A nanobody against an Xcc1710-like protein

The target is an Xcc1710-like domain-containing protein from Pseudomonadota. The site in question combines two short helical patches with neighboring loops, and it offers both nonpolar and charged side chains.

The target sequence is: MSPRMDNEPTTNMIREFSRSRVMIGSRSFDTSFIVTPDTVISPWLRKNRQTLSSSDLLPLLALDVDILLVGTGPTQEIPNPSVYRAFVDQGISIEFMDSVAACRTYNILAGEQRRVGAGITLPVE

The binder, a nanobody of 115 residues, starts as: QLQLVESGGGLVQAGGSMRLSCAASRNISSLRVGWHRQAPGKQRELVAKIFRGAPFYADSVKGRFTISRDNTKNTVYLQMNSLKVEDTAVYYCAATDKPAKQRYWGQGTQVTVSS

Predicted starting complex, target first:
């Protein structure tokens, strides 16, 4: 039994991901989600979005992080800069990439104890 | 090192107003500063933050709360209007120095909204 049970929670890490399913710890997700080292929010997006809007990104802006990754599904889809201007205004780094890259990059940064969050859309691949 | 000290909390009737202050021990003009709150049994949540004059508000307080700062006094304010019982929490001031490296917290001030 880990001595971390008394307020040193296990860092949320994305363990497995496939086309329509992602594992974080023992929890399984089949919808879009937001993850930080200590929080998971699901669902993130209501449904079938092809292009992210400013309103879609608002939950990410509310996170207490300095680096944000957005997984846009099987391929990278970079939105118009006006969509993420609010993050620039707050001094928050935001990057858009395919969902596999976002999952892997999130794990690296979270493992380095960075203040990172990720919003991941499905399908991942 | 940065010290942050909150003040202005207390008991207030629902529908009332209150202003919180956060005094910083040094200049904070280049920092992202803000307010978080934690109600009993809940996770700490962002209330409002401001960077270079650009404020951001959580949906639950938008239109009722206003964040501001006075850099000449090294002070951050949270004006809370139309208070609701669900606004009851300990409110914490926070400042981020050098993104991704250093975060500072105050000790918190209790806000209790009675019906």
């Amino acid at each position: 039994m880990s001595p971390r049970m008394d307020n040193e929670p296990t860092t949320n890490m994305i363990r497995e991901f496939s086309r329509s399913r992602v594992m974080i710890g023992s929890r399984s997700f089949d919808t879009s989600f937001i993850v930080t080292p200590d929080t998971v929010i699901s669902p993130w997006l209501r449904k079938n979005r092809q292009t992210l809007s400013s309103s879609d990104l608002l939950p990410l802006l509310a996170l207490d992080v300095d680096i944000l990754l957005v997984g846009t599904g099987p391929t990278q889809e970079i939105p118009n800069p006006s969509v993420y201007r609010a993050f620039v205004d707050q001094g928050i780094s935001i990057e858009f990439m395919d969902s596999v890259a976002a999952c892997r990059t999130y794990n690296i940064l979270a493992g380095e104890q960075r203040r990172v969050g990720a919003g991941i859309t499905l399908p991942v691949e | 090192q940065l010290q942050l000290v909150e003040s202005g909390g207390g008991l207030v009737q629902a529908g009332g107003s209150m202003r919180l202050s956060c005094a910083a021990s040094r200049n904070i003009s280049s920092l992202r500063v803000g307010w978080h709150r934690q109600a009993p049994g809940k996770q700490r949540e962002l209330v409002a933050k401001i960077f270079r004059g650009a404020p951001f508000y959580a949906d639950s307080v938008k239109g009722r709360f206003t964040i501001s700062r006075d850099n000449t006094k090294n002070t951050v304010y949270l004006q809370m209007n139309s208070l609701k019982v669900e606004d009851t929490a300990v409110y914490y001031c926070a400042a981020t120095d050098k993104p991704a490296k250093q975060r500072y917290w105050g000790q918190g001030t209790q806000v209790t909204v009675s019906s």

Residues are numbered sequentially along each chain, without an antibody numbering scheme. At the start, the binder's CDR2 loop lies against the target's helical residues Leu61, Ala62, Asp89 and Gln90, while CDR1 and CDR3 reach its loop residues Asp66 and Asp64, respectively. All structures and binding effects here are computed, and only experiments could confirm them.

The first step puts leucine in place of Arg103, a CDR3 residue that forms a salt bridge with target Asp64 and lies near the like-charged Arg115. True or false: binding changes very little? False; predicted binding deteriorates sharply, and the binder can no longer be placed reliably. Losing the salt bridge probably costs more than any relief from repulsion, and Arg103 stays.

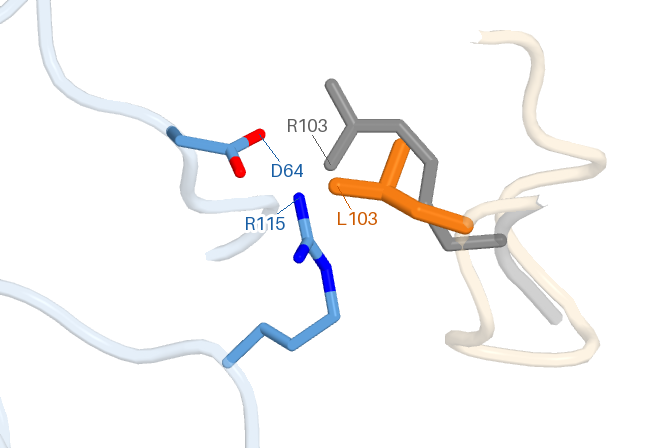
Leucine (orange) in place of binder Arg103 (gray), overlaid on the earlier pose, with target Asp64 and Arg115 (blue). In every panel, a dashed line is a polar contact in that particular model; the description keeps to bonds found in a majority of the models.

In CDR1, Arg32 pairs with target Asp66, hydrogen-bonds to the Gln90 backbone and sits close to Arg115. What consequence does serine in place of Arg32 have? Hardly any; modelled binding is about the same, and the substitution is not kept. Ser32 makes no lasting contact, and binder Lys49 loses its hydrogen bond to the backbone of target Leu61. However, binder Lys98 now pairs with Asp66 and rests against Gly91, which may make up the difference.

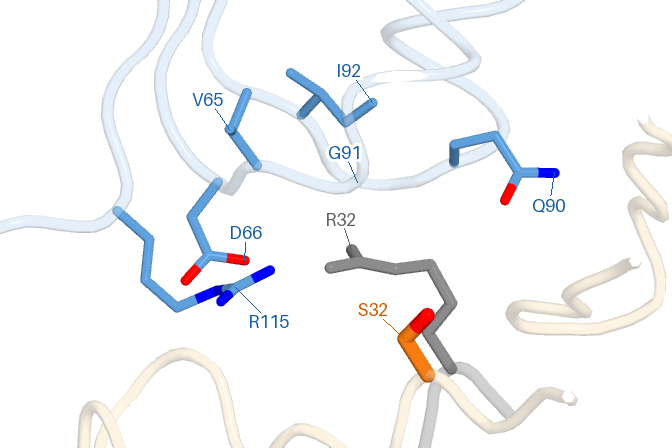
Serine in place of Arg32, with target Val65, Asp66, Gln90 and Arg115.

Ala54 in CDR2 rests against target Asp89, and its backbone hydrogen-bonds to Gln90. Does threonine in place of Ala54 improve binding? Yes, the prediction improves, and this becomes the best design so far. Thr54 keeps both contacts, and binder Arg103 now also lies against target Arg115. The small branched side chain may fit more snugly, though the unchanged local contacts do not explain the gain.

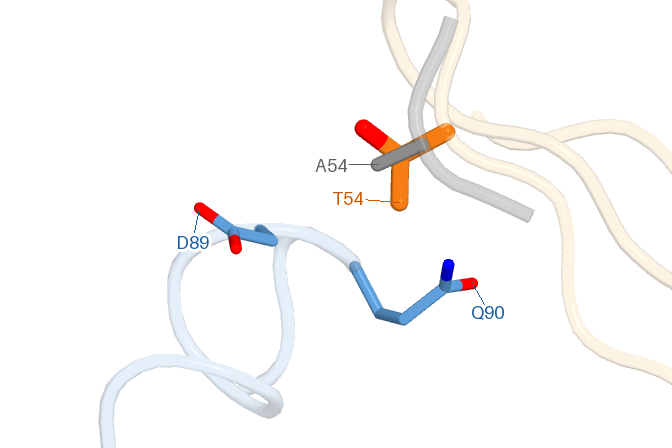
Threonine in place of Ala54, with target Asp89 and Gln90.

Next comes leucine in place of Phe56, whose ring extends from CDR2 onto target Leu61 and Ala62. Gain, loss, or wash? A large predicted loss, with no dependable binding arrangement. Leucine is also nonpolar, so this patch seems to need the breadth or flatness of a ring.

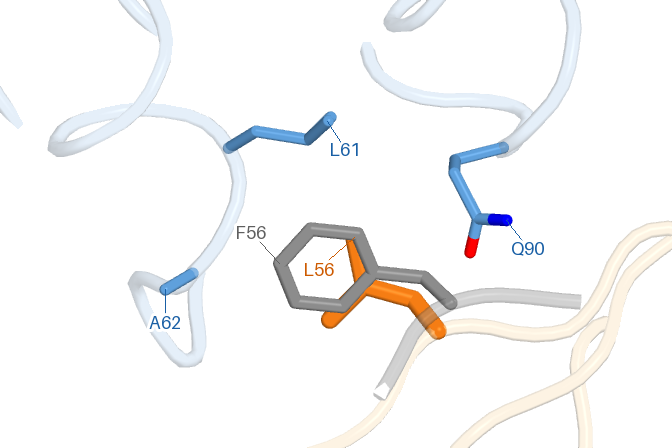
Leucine in place of Phe56, with target Leu61, Ala62 and Gln90.

Another CDR2 ring, Phe51, covers target Gln90 and Gly91. With tyrosine in place of Phe51, does the binder gain or lose affinity? Neither; computed affinity is roughly conserved, and Phe51 stays. Tyrosine covers the same two residues, suggesting that the ring does the work and the hydroxyl adds little.

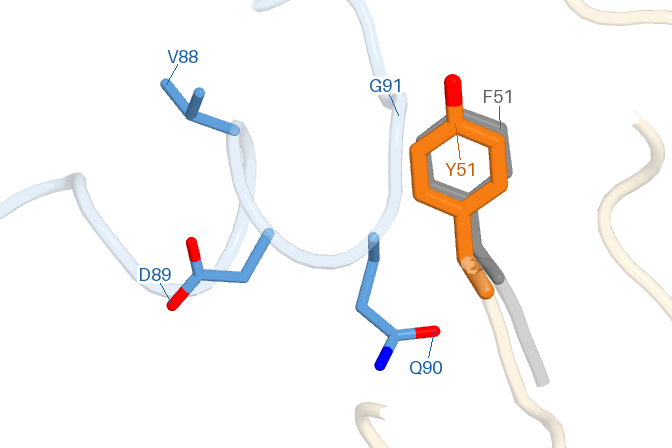
Tyrosine in place of Phe51, with target Val88, Asp89, Gln90 and Gly91.

This step pairs methionine in place of Phe51, the ring on target Gln90 and Gly91, with leucine in place of Arg103, the partner of target Asp64. Does the pair raise binding? It doesn't; expected binding falls steeply, and the binder's position becomes uncertain. Leucine at 103 has a similar effect alone, so methionine cannot be judged here.

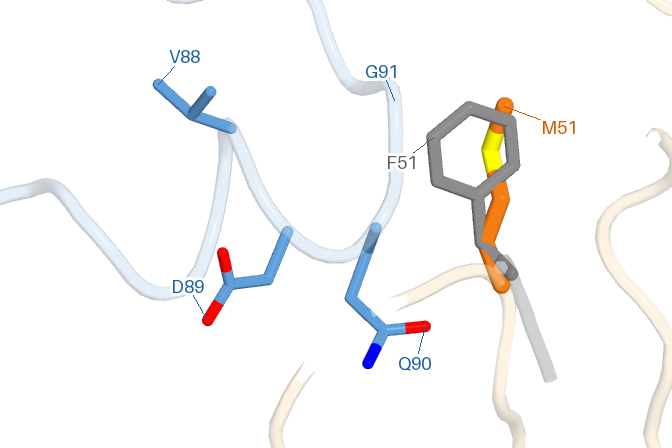
Methionine in place of Phe51, with target Val88, Asp89, Gln90 and Gly91.

Now take glutamine in place of Thr54, which contacts target Asp89 and Gln90, together with lysine in place of Arg103, which contacts Asp64 and Arg115. True or false: binding barely changes? False; it is predicted to be far weaker, and no trustworthy complex emerges. Lysine keeps the charge but may lack arginine's reach and hydrogen-bonding geometry, while glutamine may be too long for position 54. Either or both could be responsible.

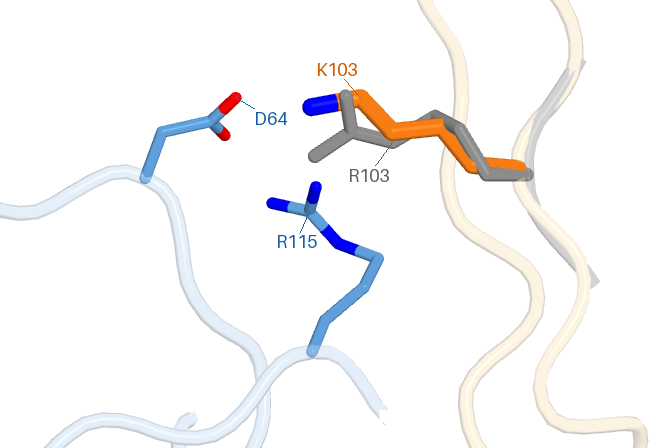
Lysine in place of Arg103, overlaid on the earlier pose, with target Asp64 and Arg115.

Pro55 in CDR2 only grazes target Gln90. What follows from tyrosine in place of Pro55? Modelled binding becomes much weaker, and the binder has no well-defined placement. So slight a contact does not explain the loss. Proline restricts the backbone and may hold its neighbors at 54 and 56 in position, or tyrosine may simply be too bulky.

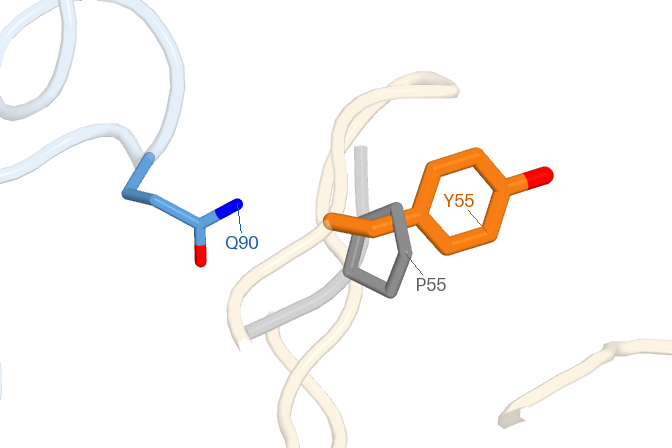
Tyrosine in place of Pro55, with target Gln90.

Does tryptophan in place of Phe56, the ring against target Leu61 and Ala62, improve binding? Yes, the predicted gain is large, and Trp56 joins Thr54 in the best design so far. Tryptophan touches the same two residues, and binder Arg32 adds a hydrogen bond to the backbone of target Val65. The double ring probably covers the nonpolar patch more fully, which fits the order of tryptophan over phenylalanine over leucine.

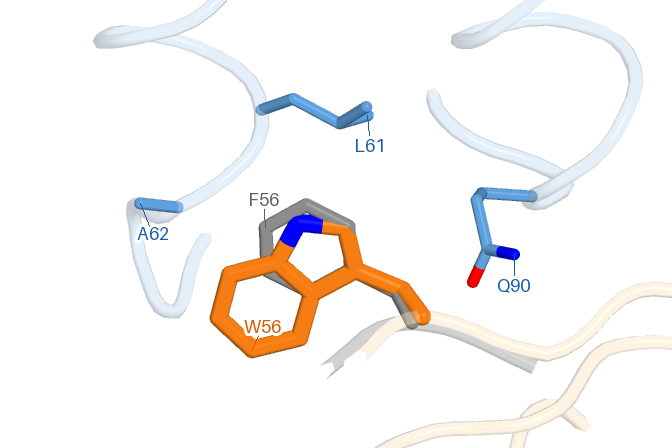
Tryptophan in place of Phe56, with target Leu61, Ala62 and Gln90.

Binder Arg32 now bonds to the backbones of target Val65, Gln90 and Gly91 as well as pairing with Asp66, while Arg103 pairs with Asp64. Is glutamate in place of Arg32, with asparagine in place of Arg103, a gain, a loss, or a wash? A heavy computed loss, leaving no credible arrangement. Neither new residue can form a salt bridge with aspartate, and glutamate would likely repel Asp66, though the two effects cannot be separated.

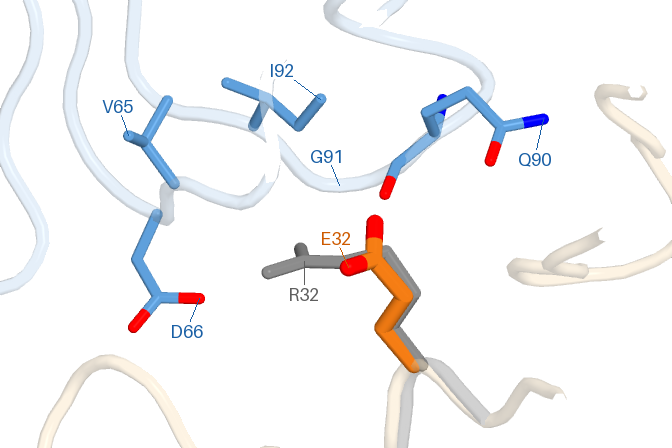
Glutamate in place of Arg32, overlaid on the earlier pose, with target Val65, Asp66, Gln90 and Gly91.

Consider tyrosine in place of Thr54, which sits against target Asp89 and bonds through its backbone to Gln90. Does this variant gain or lose affinity? It is predicted to lose a great deal, and its contacts cannot be assigned with confidence. Since alanine and threonine both fit, a large ring probably crowds a spot where the binder's backbone comes close to the target.

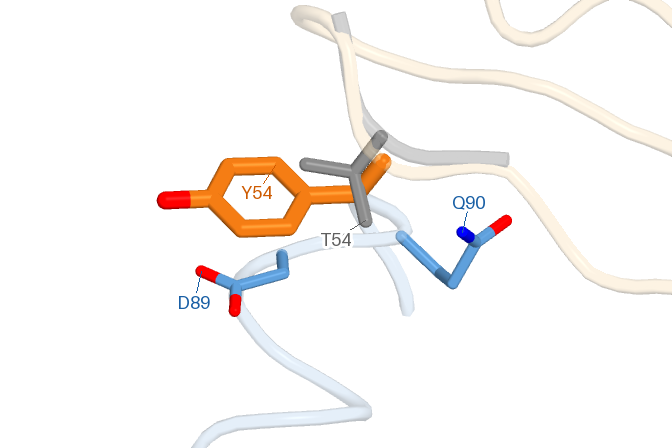
Tyrosine in place of Thr54, overlaid on the earlier pose, with target Asp89 and Gln90.

The next step combines isoleucine in place of Phe51, over target Gln90 and Gly91, with phenylalanine in place of Arg103, beside Asp64 and Arg115. Does it raise binding? It doesn't; expected binding is far lower, with no clear way for the chains to meet. The missing charge at 103 could account for this, so isoleucine's own effect remains unknown.

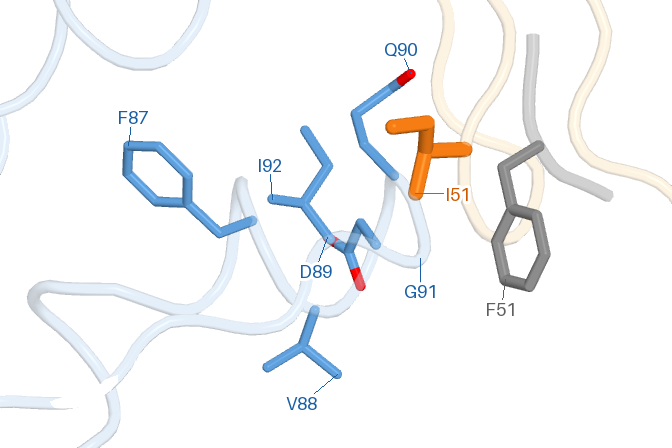
Isoleucine in place of Phe51, overlaid on the earlier pose, with target Phe87 through Ile92.

With Trp56 present, tyrosine in place of Phe51 again alters the ring on target Gln90 and Gly91. True or false: binding changes very little from the best design so far? True, according to the prediction, and phenylalanine is retained. Tyr51 makes the same contacts, and its hydroxyl appears to find no useful partner.

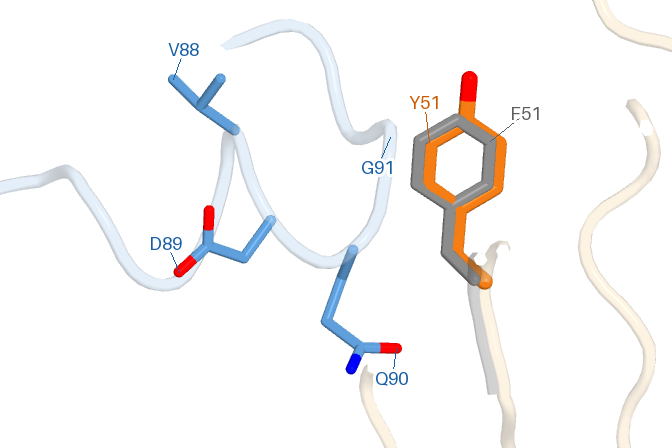
Tyrosine in place of Phe51, beside target Val88 through Gly91.

Binder Trp56 covers target Leu61 and Ala62, and Arg103 contacts Asp64 and Arg115. What happens with leucine in place of Trp56 and valine in place of Arg103? Computed binding becomes far weaker, and the shape of the complex is unresolved. Both may contribute, since earlier steps show losses on separately removing the ring at 56 and the arginine at 103.

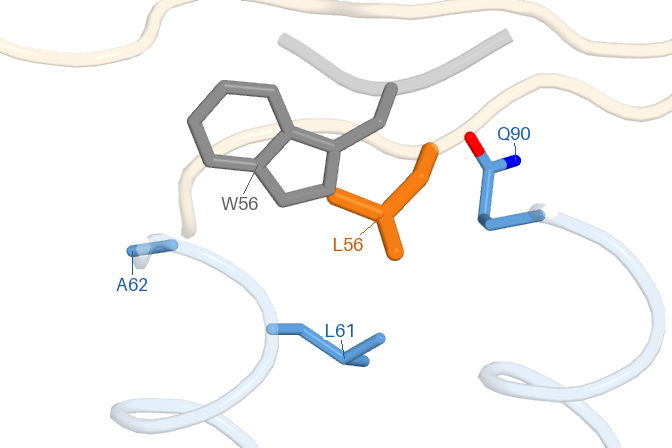
Leucine in place of Trp56, with target Leu61, Ala62 and Gln90.

Does asparagine in place of Phe51, which lies across target Gln90 and Gly91, improve binding? No, it makes predicted binding worse. Asn51 still touches Gln90 and gains a hydrogen bond to the Asp89 backbone, but the Gly91 contact is gone. Glycine leaves the backbone exposed for a flat ring to lie on, and the new bond apparently does not repay the loss of that fit.

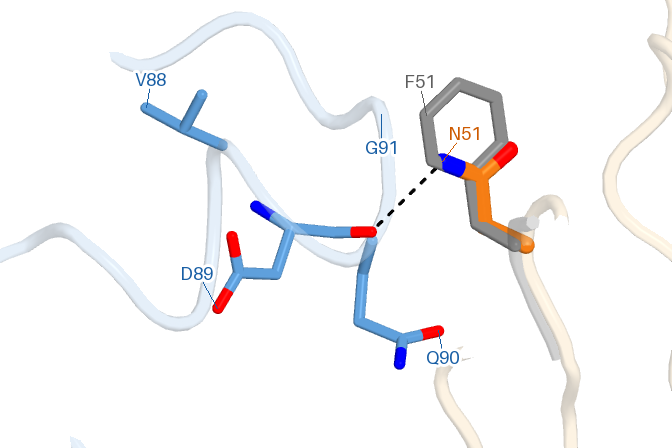
Asparagine in place of Phe51, with target Val88, Asp89, Gln90 and Gly91.

Ala100 in CDR3 just brushes target Asp66 and Arg115. Is histidine in place of Ala100 a gain, a loss, or a wash? A wash in the prediction, so alanine stays. His100 finds no consistent partner, and binder Arg32 loses its bond to the backbone of target Val65. Position 100 seems peripheral, and that one bond looks dispensable.

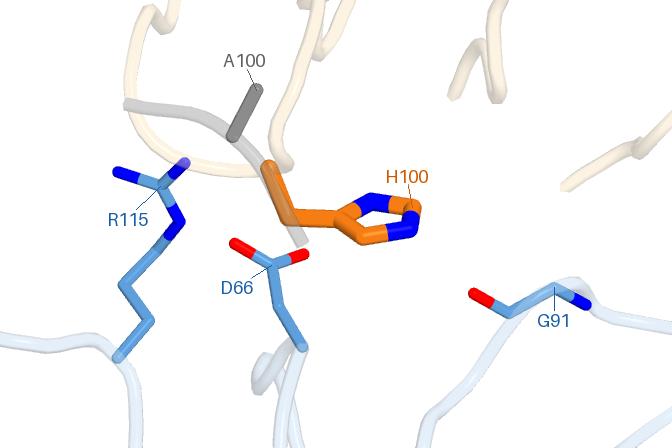
Histidine in place of Ala100, with target Asp66, Gly91 and Arg115.

Here tyrosine in place of Phe51, on target Gln90 and Gly91, comes with aspartate in place of Arg103, the partner of Asp64. Does the variant gain or lose affinity? Its modelled affinity drops sharply, and no reliable placement remains. Tyrosine alone is neutral in this same design, which points to Asp103. It removes the salt bridge and would set one negative charge against another.

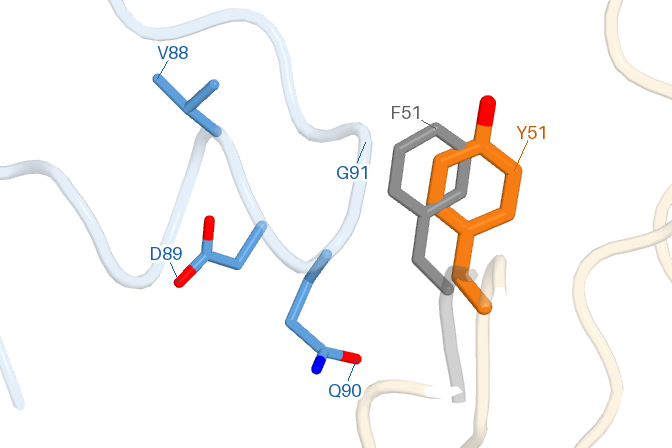
Tyrosine in place of Phe51 in the double variant, with target Val88 through Gly91.

In the best design so far, CDR3's Lys98 has no stable contact with the target, while Lys101 lies against target Arg114. Does leucine in place of Lys98, together with asparagine in place of Lys101, raise binding? It does; predicted binding improves, and both are carried forward. Leu98 settles against target Asp66 and Gly91, and Asn101 keeps the contact with Arg114. Added packing and the removal of a positive charge beside an arginine are both plausible causes, and neither is tested alone.

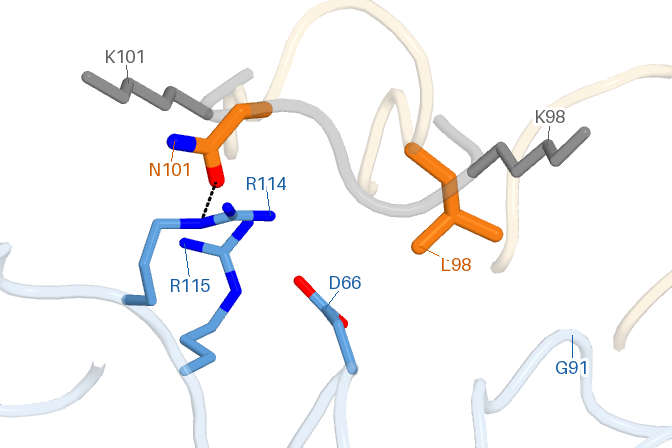
Leucine in place of Lys98 and asparagine in place of Lys101, with target Asp66, Gly91, Arg114 and Arg115.

Binder Leu98 now shares target Gly91 with Phe51, which also covers Gln90. True or false: in this setting, tyrosine in place of Phe51 changes binding very little? True; computed binding is about level, and Phe51 remains. Tyrosine again touches Gln90 and Gly91, so the two rings appear interchangeable.

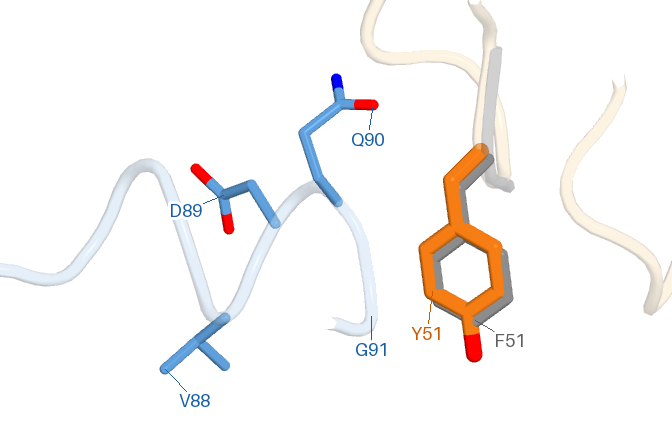
Tyrosine in place of Phe51, near target Val88, Asp89, Gln90 and Gly91.

The best design overall carries Thr54, Trp56, Leu98 and Asn101. It is predicted to bind far better than the starting nanobody, and its interface is modelled with confidence.

Its sequence is: QLQLVESGGGLVQAGGSMRLSCAASRNISSLRVGWHRQAPGKQRELVAKIFRGTPWYADSVKGRFTISRDNTKNTVYLQMNSLKVEDTAVYYCAATDLPANQRYWGQGTQVTVSS

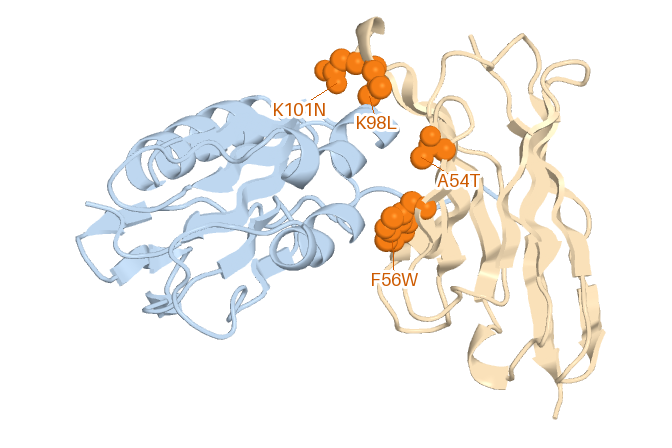
The final complex, with the target in pale blue, the binder in pale orange and the side chains that differ from the start as orange spheres.

Against this target, the predictions favor a closely fitting CDR2 with two aromatic rings. Position 56 does best with tryptophan over target Leu61 and Ala62, and position 51 takes phenylalanine or tyrosine over Gln90 and Gly91. Between them, the favored residues are a small one at 54, preferably threonine, and the original proline at 55.

At the target's charged loops, the predictions favor arginine at binder position 103, paired with Asp64. Every variant lacking it fares far worse, although only leucine is tested alone. Binder Arg32 pairs with target Asp66 and can give way to serine when Lys98 is there to take over, which may not hold once Lys98 is replaced. Leu98 and Asn101 are favored as a pair. Binder Lys49 contacts target Leu61 and Gln90, and framework residues His36 and Leu46 touch Asp64, but their preferences are untested.

The changes to avoid, as predicted, are removing Arg103, shrinking the ring at 56 to leucine, putting a bulky tyrosine at 54 or 55, and trading the ring at 51 for asparagine. Acidic side chains facing the target's Asp64 or Asp66 also look unfavorable.